Researcher: The target is a transporter-associated domain-containing protein from unclassified Chloroflexota: MQFDGQLRIEEVNEKLGIHLTESGDYETIAGFILYALHHIPKEGEQFRTDNVRITVTRMEGPKIEKVLITRL

The starting nanobody, numbered sequentially along its chain, is: EVQLVESGGGLVQPGGSLRLSCAASGRLSDKYFYAWFRQAPGQEREFVAGINGALNATLYADSVRGRFTNSRDNSKNTLYLQMNSLRAEDTAVYYCAAASLRGADNSLDPDSYEYWGQGTLVTVSS

A model of the two together, with the target as the first chain:
């Protein structure tokens, strides 16, 4: 399922029925990804966290615009 | 204060496999980003694989994706790098490293890492 980078983590979790970690260090799926990677990703970059694979599908400069989340 | 000690390096034929270990002093922590870097002669250290301790998220350099798997075993305070389908260009000294999540600016940049192991040599040669 593809999401806008500005969507809040709580909404992503609700829409997919998953449990991405919520934290005071980020509020959006874009913020989660930047915290997880600790670098600005390239388009197409992906990583895994326990139950999902997350792919950055669109960047606009340093900004994460669109992401794909695949349940594993 | 994290002390890291790598092991498991050696000589292997192309197509072979090795598993590297990185034993950490103290407990592996959700406050650190842990990474494997490698350095071939005459080259700078390059990022190979990482684990975000807070999120248990794993990531890989494009050159090793699909061939290497990094993981951690908190009960043994050890990080692992399983290296499969090895190629001559994988020959390097492999280092494990740790950076505080609060202080790290760029997980791909060796200069962001506060703690380093001594390195373990991997040679892939026919």
């Amino acid at each position: 399922m593809q999401f806008d980078g500005q969507l809040r983590i709580e909404e992503v979790n609700e829409k997919l029925g998953i449990h991405l970690t919520e934290s005071g260090d980020y509020e959006t799926i874009a913020g989660f990804i930047l915290y997880a990677l600790h670098h600005i990703p390239k388009e197409g970059e992906q990583f895994r966290t326990d139950n999902v694979r997350i792919t950055v599908t669109r960047m606009e400069g340093p900004k994460i615009e669109k992401v794909l989340i695949t349940r594993l | 204060e994290v002390q890291l000690v790598e092991s498991g390096g050696g000589l292997v034929q192309p197509g072979g496999s090795l598993r590297l270990s990185c034993a950490a002093s103290g407990r592996l922590s959700d406050k650190y980003f842990y990474a494997w870097f490698r350095q071939a002669p005459g080259q700078e250290r390059e990022f190979v694989a990482g684990i975000n301790g807070a999120l248990n998220a794993t990531l890989y350099a494009d050159s090793v994706r699909g061939r290497f798997t990094n993981s951690r075993d908190n009960s043994k305070n050890t990080l692992y790098l399983q290296m499969n389908s090895l190629r001559a260009e994988d020959t390097a000294v492999y280092y494990c490293a740790a950076a505080s999540l609060r202080g790290a600016d760029n997980s791909l940049d060796p200069d962001s890492y506060e703690y380093w192991g001594q390195g373990t040599l991997v040679t892939v040669s026919s």

Modeller: All structures and effects on binding here are computed, reflecting a structure prediction model's judgement of the interface rather than any measurement.

Researcher: With that nanobody as the reference, what does N52→S + L108→H do?

Modeller: Predicted affinity is far lower. In the reference, N52 in CDR2 hydrogen-bonds to the backbone of the target's helix at Y35 and A36, while L108 in CDR3 rests against target H39. The mutant cannot be placed reliably. Serine may be too short to reach the helix, but either change could be responsible.

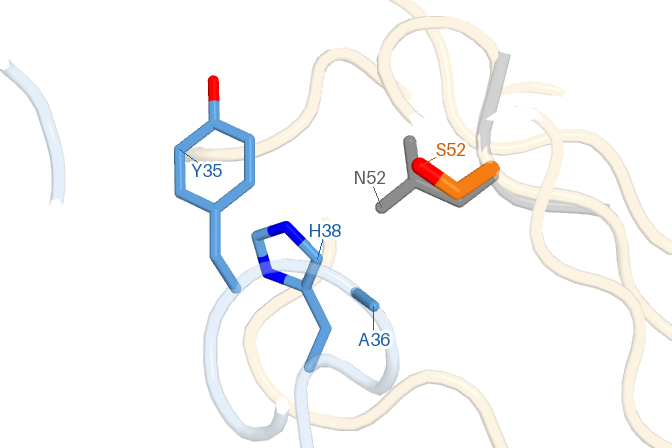
N52→S beside target Y35, A36 and H38, with the old side chain gray, the new one orange and target residues blue. Here and below, any dashes link polar atoms that lie close in one sampled model; only those that persist from model to model count as bonds in the text.

Researcher: What about G103→T + A104→L + D111→N, all in CDR3?

Modeller: The modelled interface improves, and this mutant becomes the reference. A104 only grazed target H38, whereas the longer leucine lies against it. Binder positions 103 and 111 make no consistent contact before or after. The extra packing is a plausible cause, though the changes aren't separated.

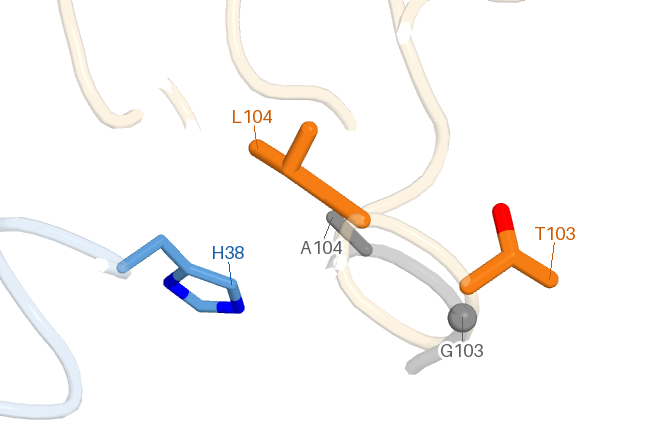
A104→L and G103→T with target H38.

Researcher: And L55→Y + S107→Y?

Modeller: The mutant is much less likely to bind, by the model, and has no dependable pose. Binder L55 nestles among target T21, F32, Y35 and A36, with a backbone hydrogen bond to T49. Binder S107 hydrogen-bonds along target L37, H38 and H39. A bulky ring could crowd either site.

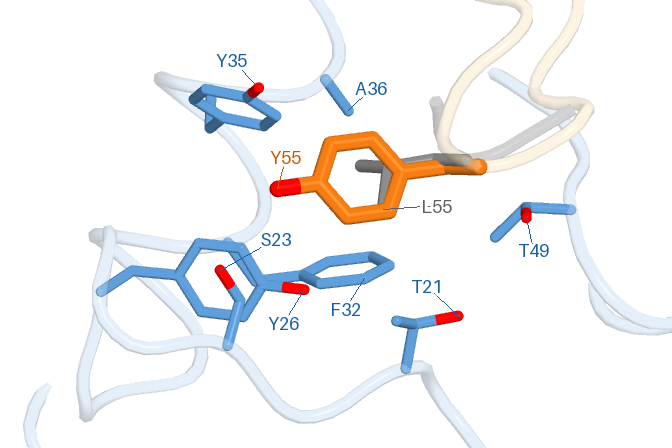
L55→Y overlaid on the reference pose, among target T21, F32, Y35 and A36.

Researcher: How does L104→S + S107→V fare?

Modeller: Computed binding goes down. Serine gives up most of the packing on target H38. Valine keeps the backbone pairing with H38 but has no hydroxyl, and the hydrogen bonds to target L37 and H39 disappear. Binder R65 also leaves target Q46.

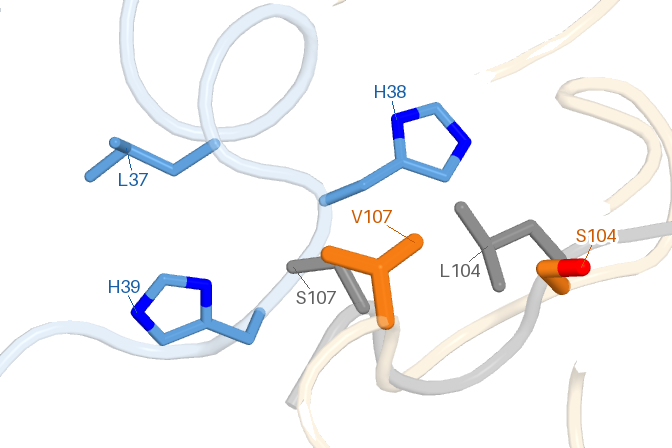
S107→V and L104→S beside target L37, H38 and H39.

Researcher: What happens with A54→K + T58→I in CDR2?

Modeller: Predicted affinity is higher, so both changes enter the reference. A54 hardly reached target Y35. Lysine lays its chain along that ring, forms a salt bridge with target D25 and hydrogen-bonds to S23, which probably explains the gain. I58 keeps threonine's backbone pairing with target R48. The contact between binder R65 and target Q46 goes here too, so it appears dispensable.

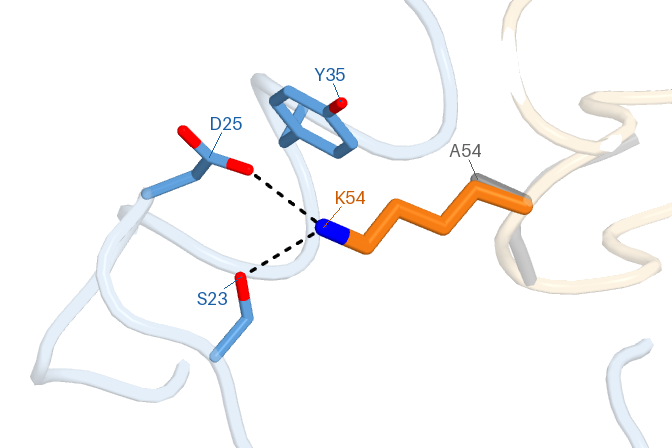
A54→K with target S23, D25 and Y35.

Researcher: And K54→R + S107→Y?

Modeller: The modelled interface deteriorates sharply, leaving no trustworthy pose. Arginine could in principle still pair with target D25, while tyrosine replaces a small hydrogen-bonding residue tucked against the target's H38 loop. S107→Y was also in an earlier mutant that lost its pose, making it the stronger suspect without clearing arginine.

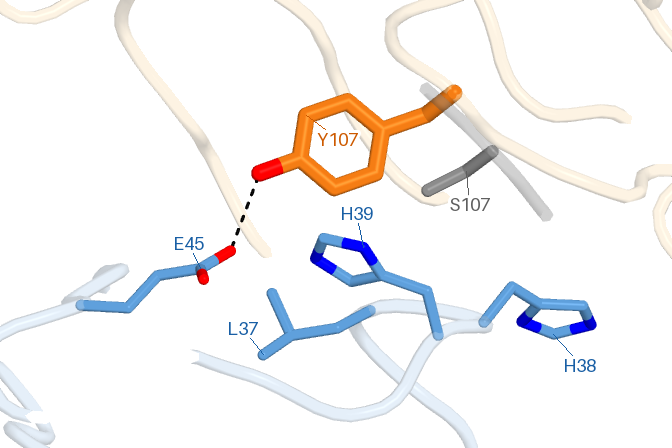
S107→Y near target L37, H38, H39 and E45.

Researcher: What does F33→W + N56→R + D105→S give?

Modeller: Computed binding drops steeply. Tryptophan in CDR1 presses on target L37, which phenylalanine only brushed. Arginine turns a marginal contact with target D50 into a salt bridge, and binder position 105 stays at the fringe of target H38. These contacts look favorable and don't explain the drop.

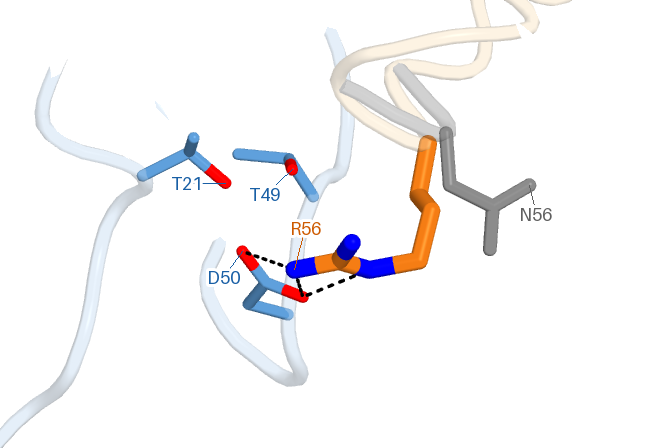
N56→R near target T21, T49 and D50.

Researcher: How about L55→Q + L108→I?

Modeller: This one is less likely to bind, by the model. Isoleucine still touches target H39. Glutamine trades target T21 for Y26 and adds hydrogen bonds to the helix backbone at F32 and A36. Binder N56 gains a hydrogen bond to target D50, while K54 loses its bond to S23. Burying a polar amide in a largely hydrophobic pocket may cost more than the new bonds repay.

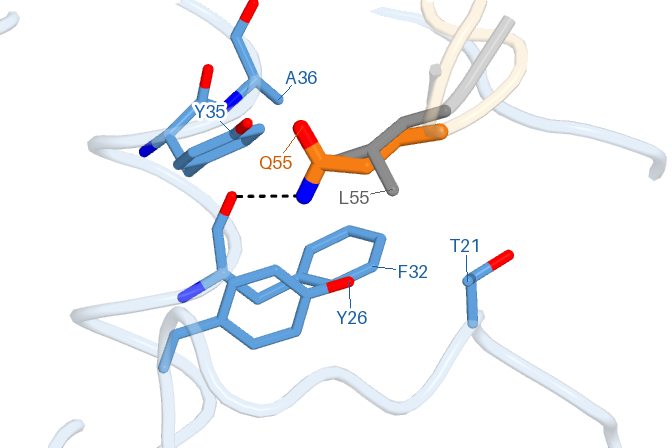
L55→Q among target T21, Y26, F32, Y35 and A36.

Researcher: And N56→L + L59→F + L101→Q?

Modeller: Predicted affinity is much lower. Binder position 56 remains peripheral. Phenylalanine extends from target L37 to H39 and F47, and binder F33 and L104 gain contacts with target H38. Glutamine hydrogen-bonds to H38 but loses leucine's packing and backbone bond there. That loss may matter, though the contacts don't single out a cause.

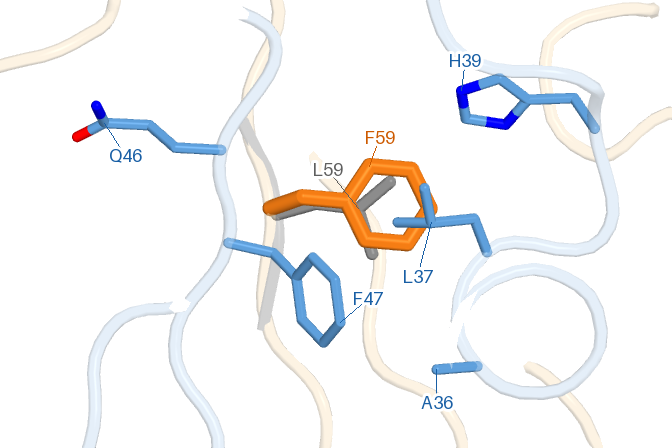
L59→F beside target L37, H39 and F47.

Researcher: What comes of S107→P + N111→D?

Modeller: Computed binding goes down a long way. Position 111 regains its original aspartate and still has no lasting target contact. Proline lacks both a hydroxyl and a backbone NH, and all of serine's hydrogen bonds to target L37, H38 and H39 vanish, which is the likely cause. Binder N52 and L108 also lose their packing on target A36 and H39, respectively.

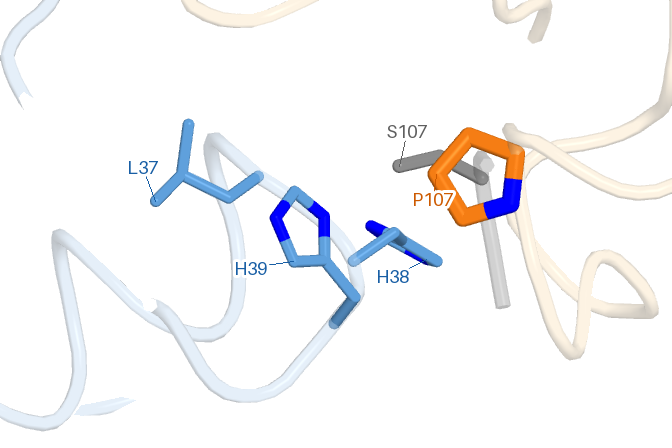
S107→P with target L37, H38 and H39.

Researcher: What about F33→V + N52→V?

Modeller: By the model, the mutant is far less likely to bind, and its position on the target is uncertain. Binder F33 only skimmed target A36 and L37, though it may support the neighboring loops. Valine's side chain cannot replace N52's hydrogen bonds to the helix, echoing the concern with serine.

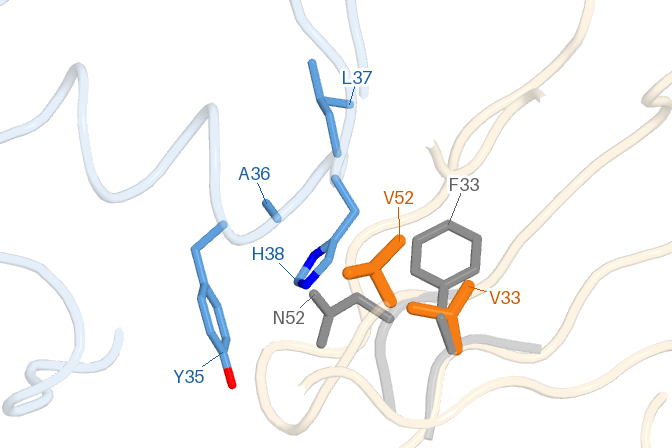
N52→V and F33→V overlaid on the reference pose, near target Y35, A36, L37 and H38.

Researcher: And L55→W + L101→R?

Modeller: The modelled interface deteriorates severely, with no convincing placement. Tryptophan may be too large for the pocket beside target F32 and Y35, and arginine puts a charge where leucine lay against target H38. Either could be enough.

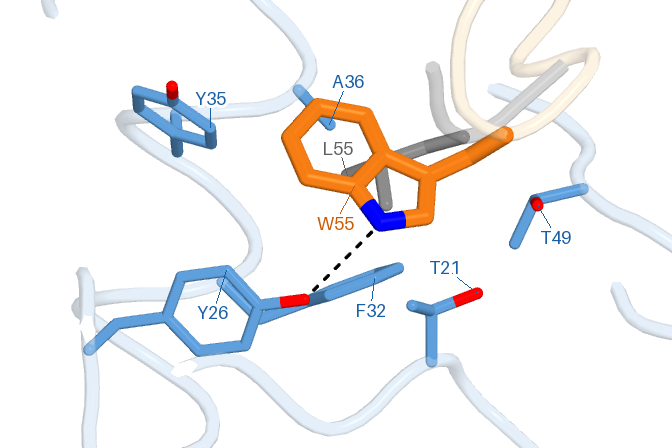
L55→W among target T21, Y26, F32, Y35, A36 and T49.

Researcher: How does A57→Y + I58→E + L104→T turn out?

Modeller: Predicted affinity falls a great deal. Tyrosine keeps alanine's contacts with target A36 and F47, reaches L37 and hydrogen-bonds to A36. However, the backbone bonds from binder 58 to target R48 and from L55 to T49 both break, suggesting that the ring pries CDR2 off the target's strand. Binder N52 and K54 lose contacts too. Threonine scarcely reaches target H38, although binder N106 now pairs with its backbone.

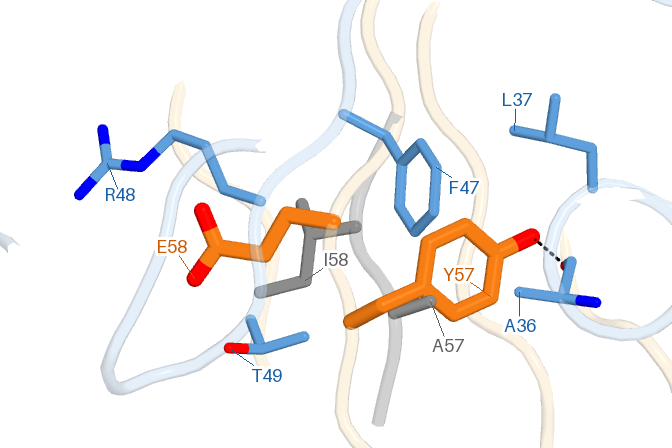
A57→Y and I58→E beside target A36, L37, F47, R48 and T49.

Researcher: What does G53→A + D105→K do?

Modeller: Computed binding goes up, and this mutant is the new reference. The contacts don't show why: binder position 53 has no stable target contact, and 105 only grazes target H38, as before. Alanine might stiffen CDR2, or lysine might suit the target's acidic residues from a distance, but both are guesses.

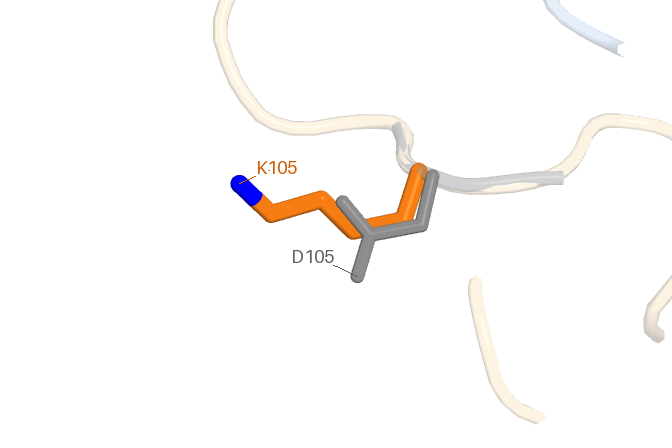
D105→K, with no target residue close enough to be drawn.

Researcher: And L59→Q + L101→N?

Modeller: Predicted affinity is lower. Glutamine still lies on target L37, but is a more polar partner for it. Asparagine touches target Y35 and H38, replacing leucine's backbone bond to H38 with a side-chain bond. Binder F33, L55 and N56 pick up contacts as well, so the loss may reflect weaker hydrophobic burial.

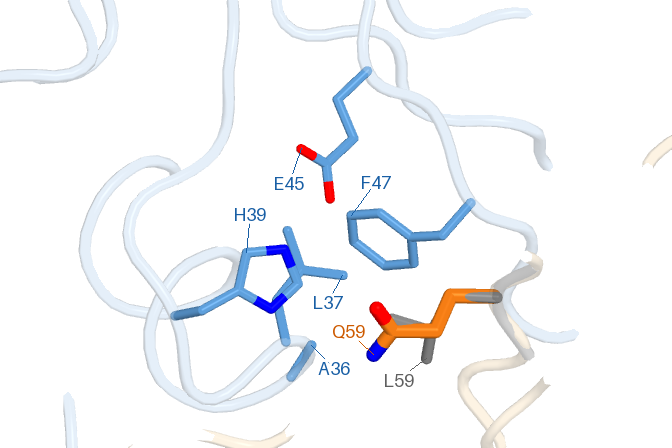
L59→Q near target L37, H39 and F47.

Researcher: What about L55→K + L59→W?

Modeller: The mutant is much less likely to bind, by the model, and no pose is well supported. Lysine would bring a charge into the hydrophobic pocket at target F32, and tryptophan may be too bulky against target L37.

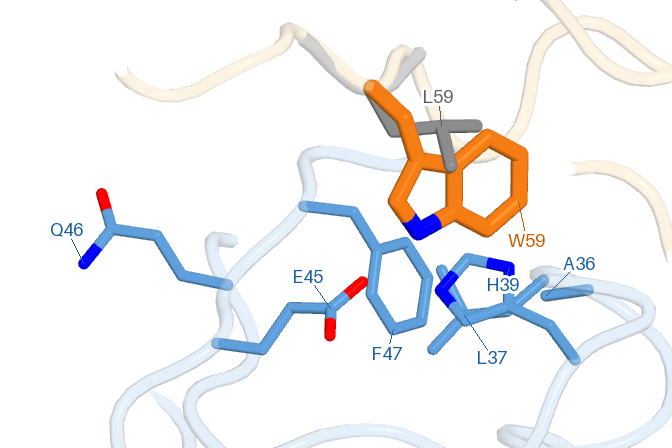
L59→W overlaid on the reference pose, near target L37, H39 and F47.

Researcher: And N52→M + L55→M + L101→H?

Modeller: The modelled interface deteriorates greatly. M52 touches target Y35 and A36 without asparagine's hydrogen bonds. M55 stays in the pocket, exchanging target T21 for Y26. Histidine keeps the backbone bond to target H38 but shifts its side chain onto Y35, which binder K54 no longer lies against. Binder N56 bonds to target D50 again. Losing N52's bonds fits the earlier results, but isn't isolated.

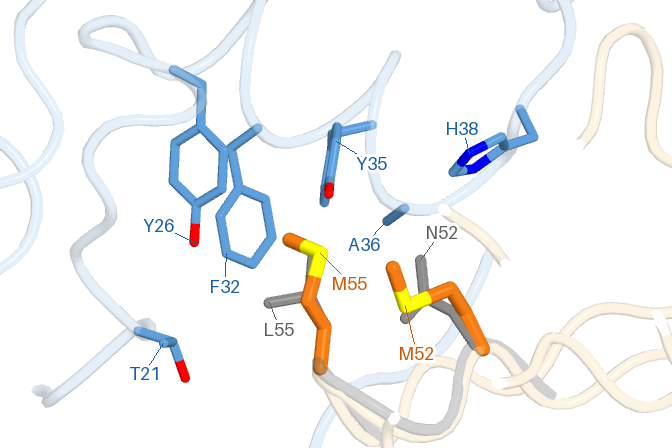
L55→M and N52→M near target Y26, F32, Y35 and A36.

Researcher: How does I58→D + L59→M compare?

Modeller: Computed binding is about the same, and the reference stays. Aspartate preserves the backbone pairing with target R48, and methionine covers target L37 as leucine did. Since even a charged residue is tolerated at binder position 58, the earlier glutamate's charge seems unlikely to explain that mutant's drop.

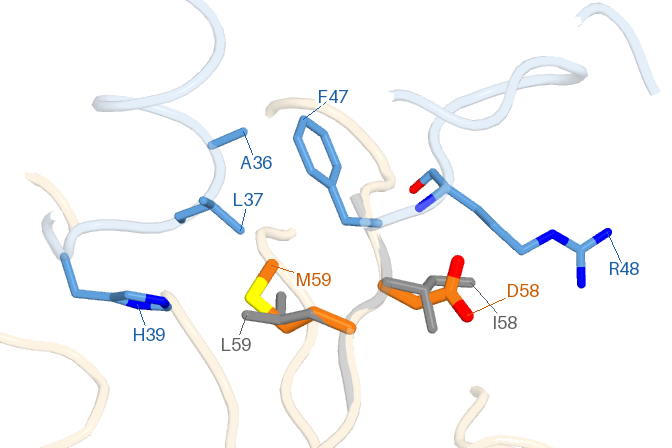
L59→M and I58→D beside target L37, F47 and R48.

Researcher: Which design is best overall?

Modeller: The one carrying G53→A + A54→K + T58→I + G103→T + A104→L + D105→K + D111→N. Its predicted affinity is far higher than the starting nanobody's, and its interface is modelled with confidence: EVQLVESGGGLVQPGGSLRLSCAASGRLSDKYFYAWFRQAPGQEREFVAGINAKLNAILYADSVRGRFTNSRDNSKNTLYLQMNSLRAEDTAVYYCAAASLRTLKNSLDPNSYEYWGQGTLVTVSS

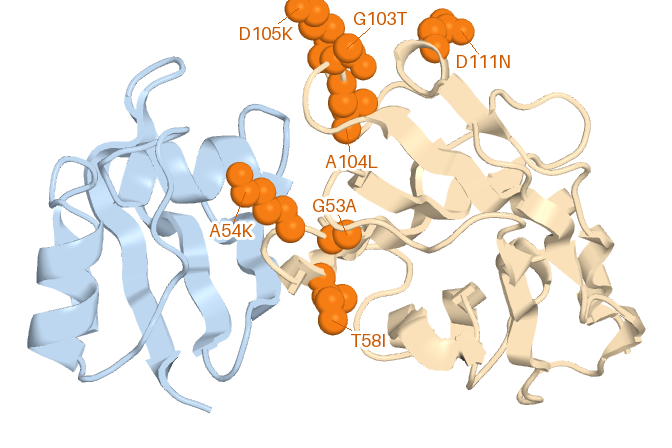
The whole final complex, with the target pale blue, the binder pale orange and side chains that differ from the start as orange spheres.

Researcher: What does this target want from a binder?

Modeller: The predictions favor a CDR2 that spans the target's helix and strand, and a CDR3 that grips its H38 loop. Because changes came in groups, individual preferences are inferences.

In CDR2, that means asparagine at 52 to hydrogen-bond to the helix backbone, lysine at 54 to reach target D25 across Y35, and leucine at 55 in the pocket beside target F32. A small residue at 57 appears to let the backbone at 58 pair with target R48, where several side chains serve. Leucine or methionine at 59 suits target L37.

In CDR3, the predictions favor serine at 107 for its hydrogen bonds along target L37 to H39, leucines at 101 and 104 against H38, and leucine at 108 against H39.

They argue against large rings at binder positions 55, 57, 59 and 107, polar replacements for the interface leucines, and losing the hydrogen bonds of N52 or S107. New contacts, even a salt bridge, are no guarantee of higher predicted affinity: the mutants that advance add to the interface or alter its margins while leaving this core intact.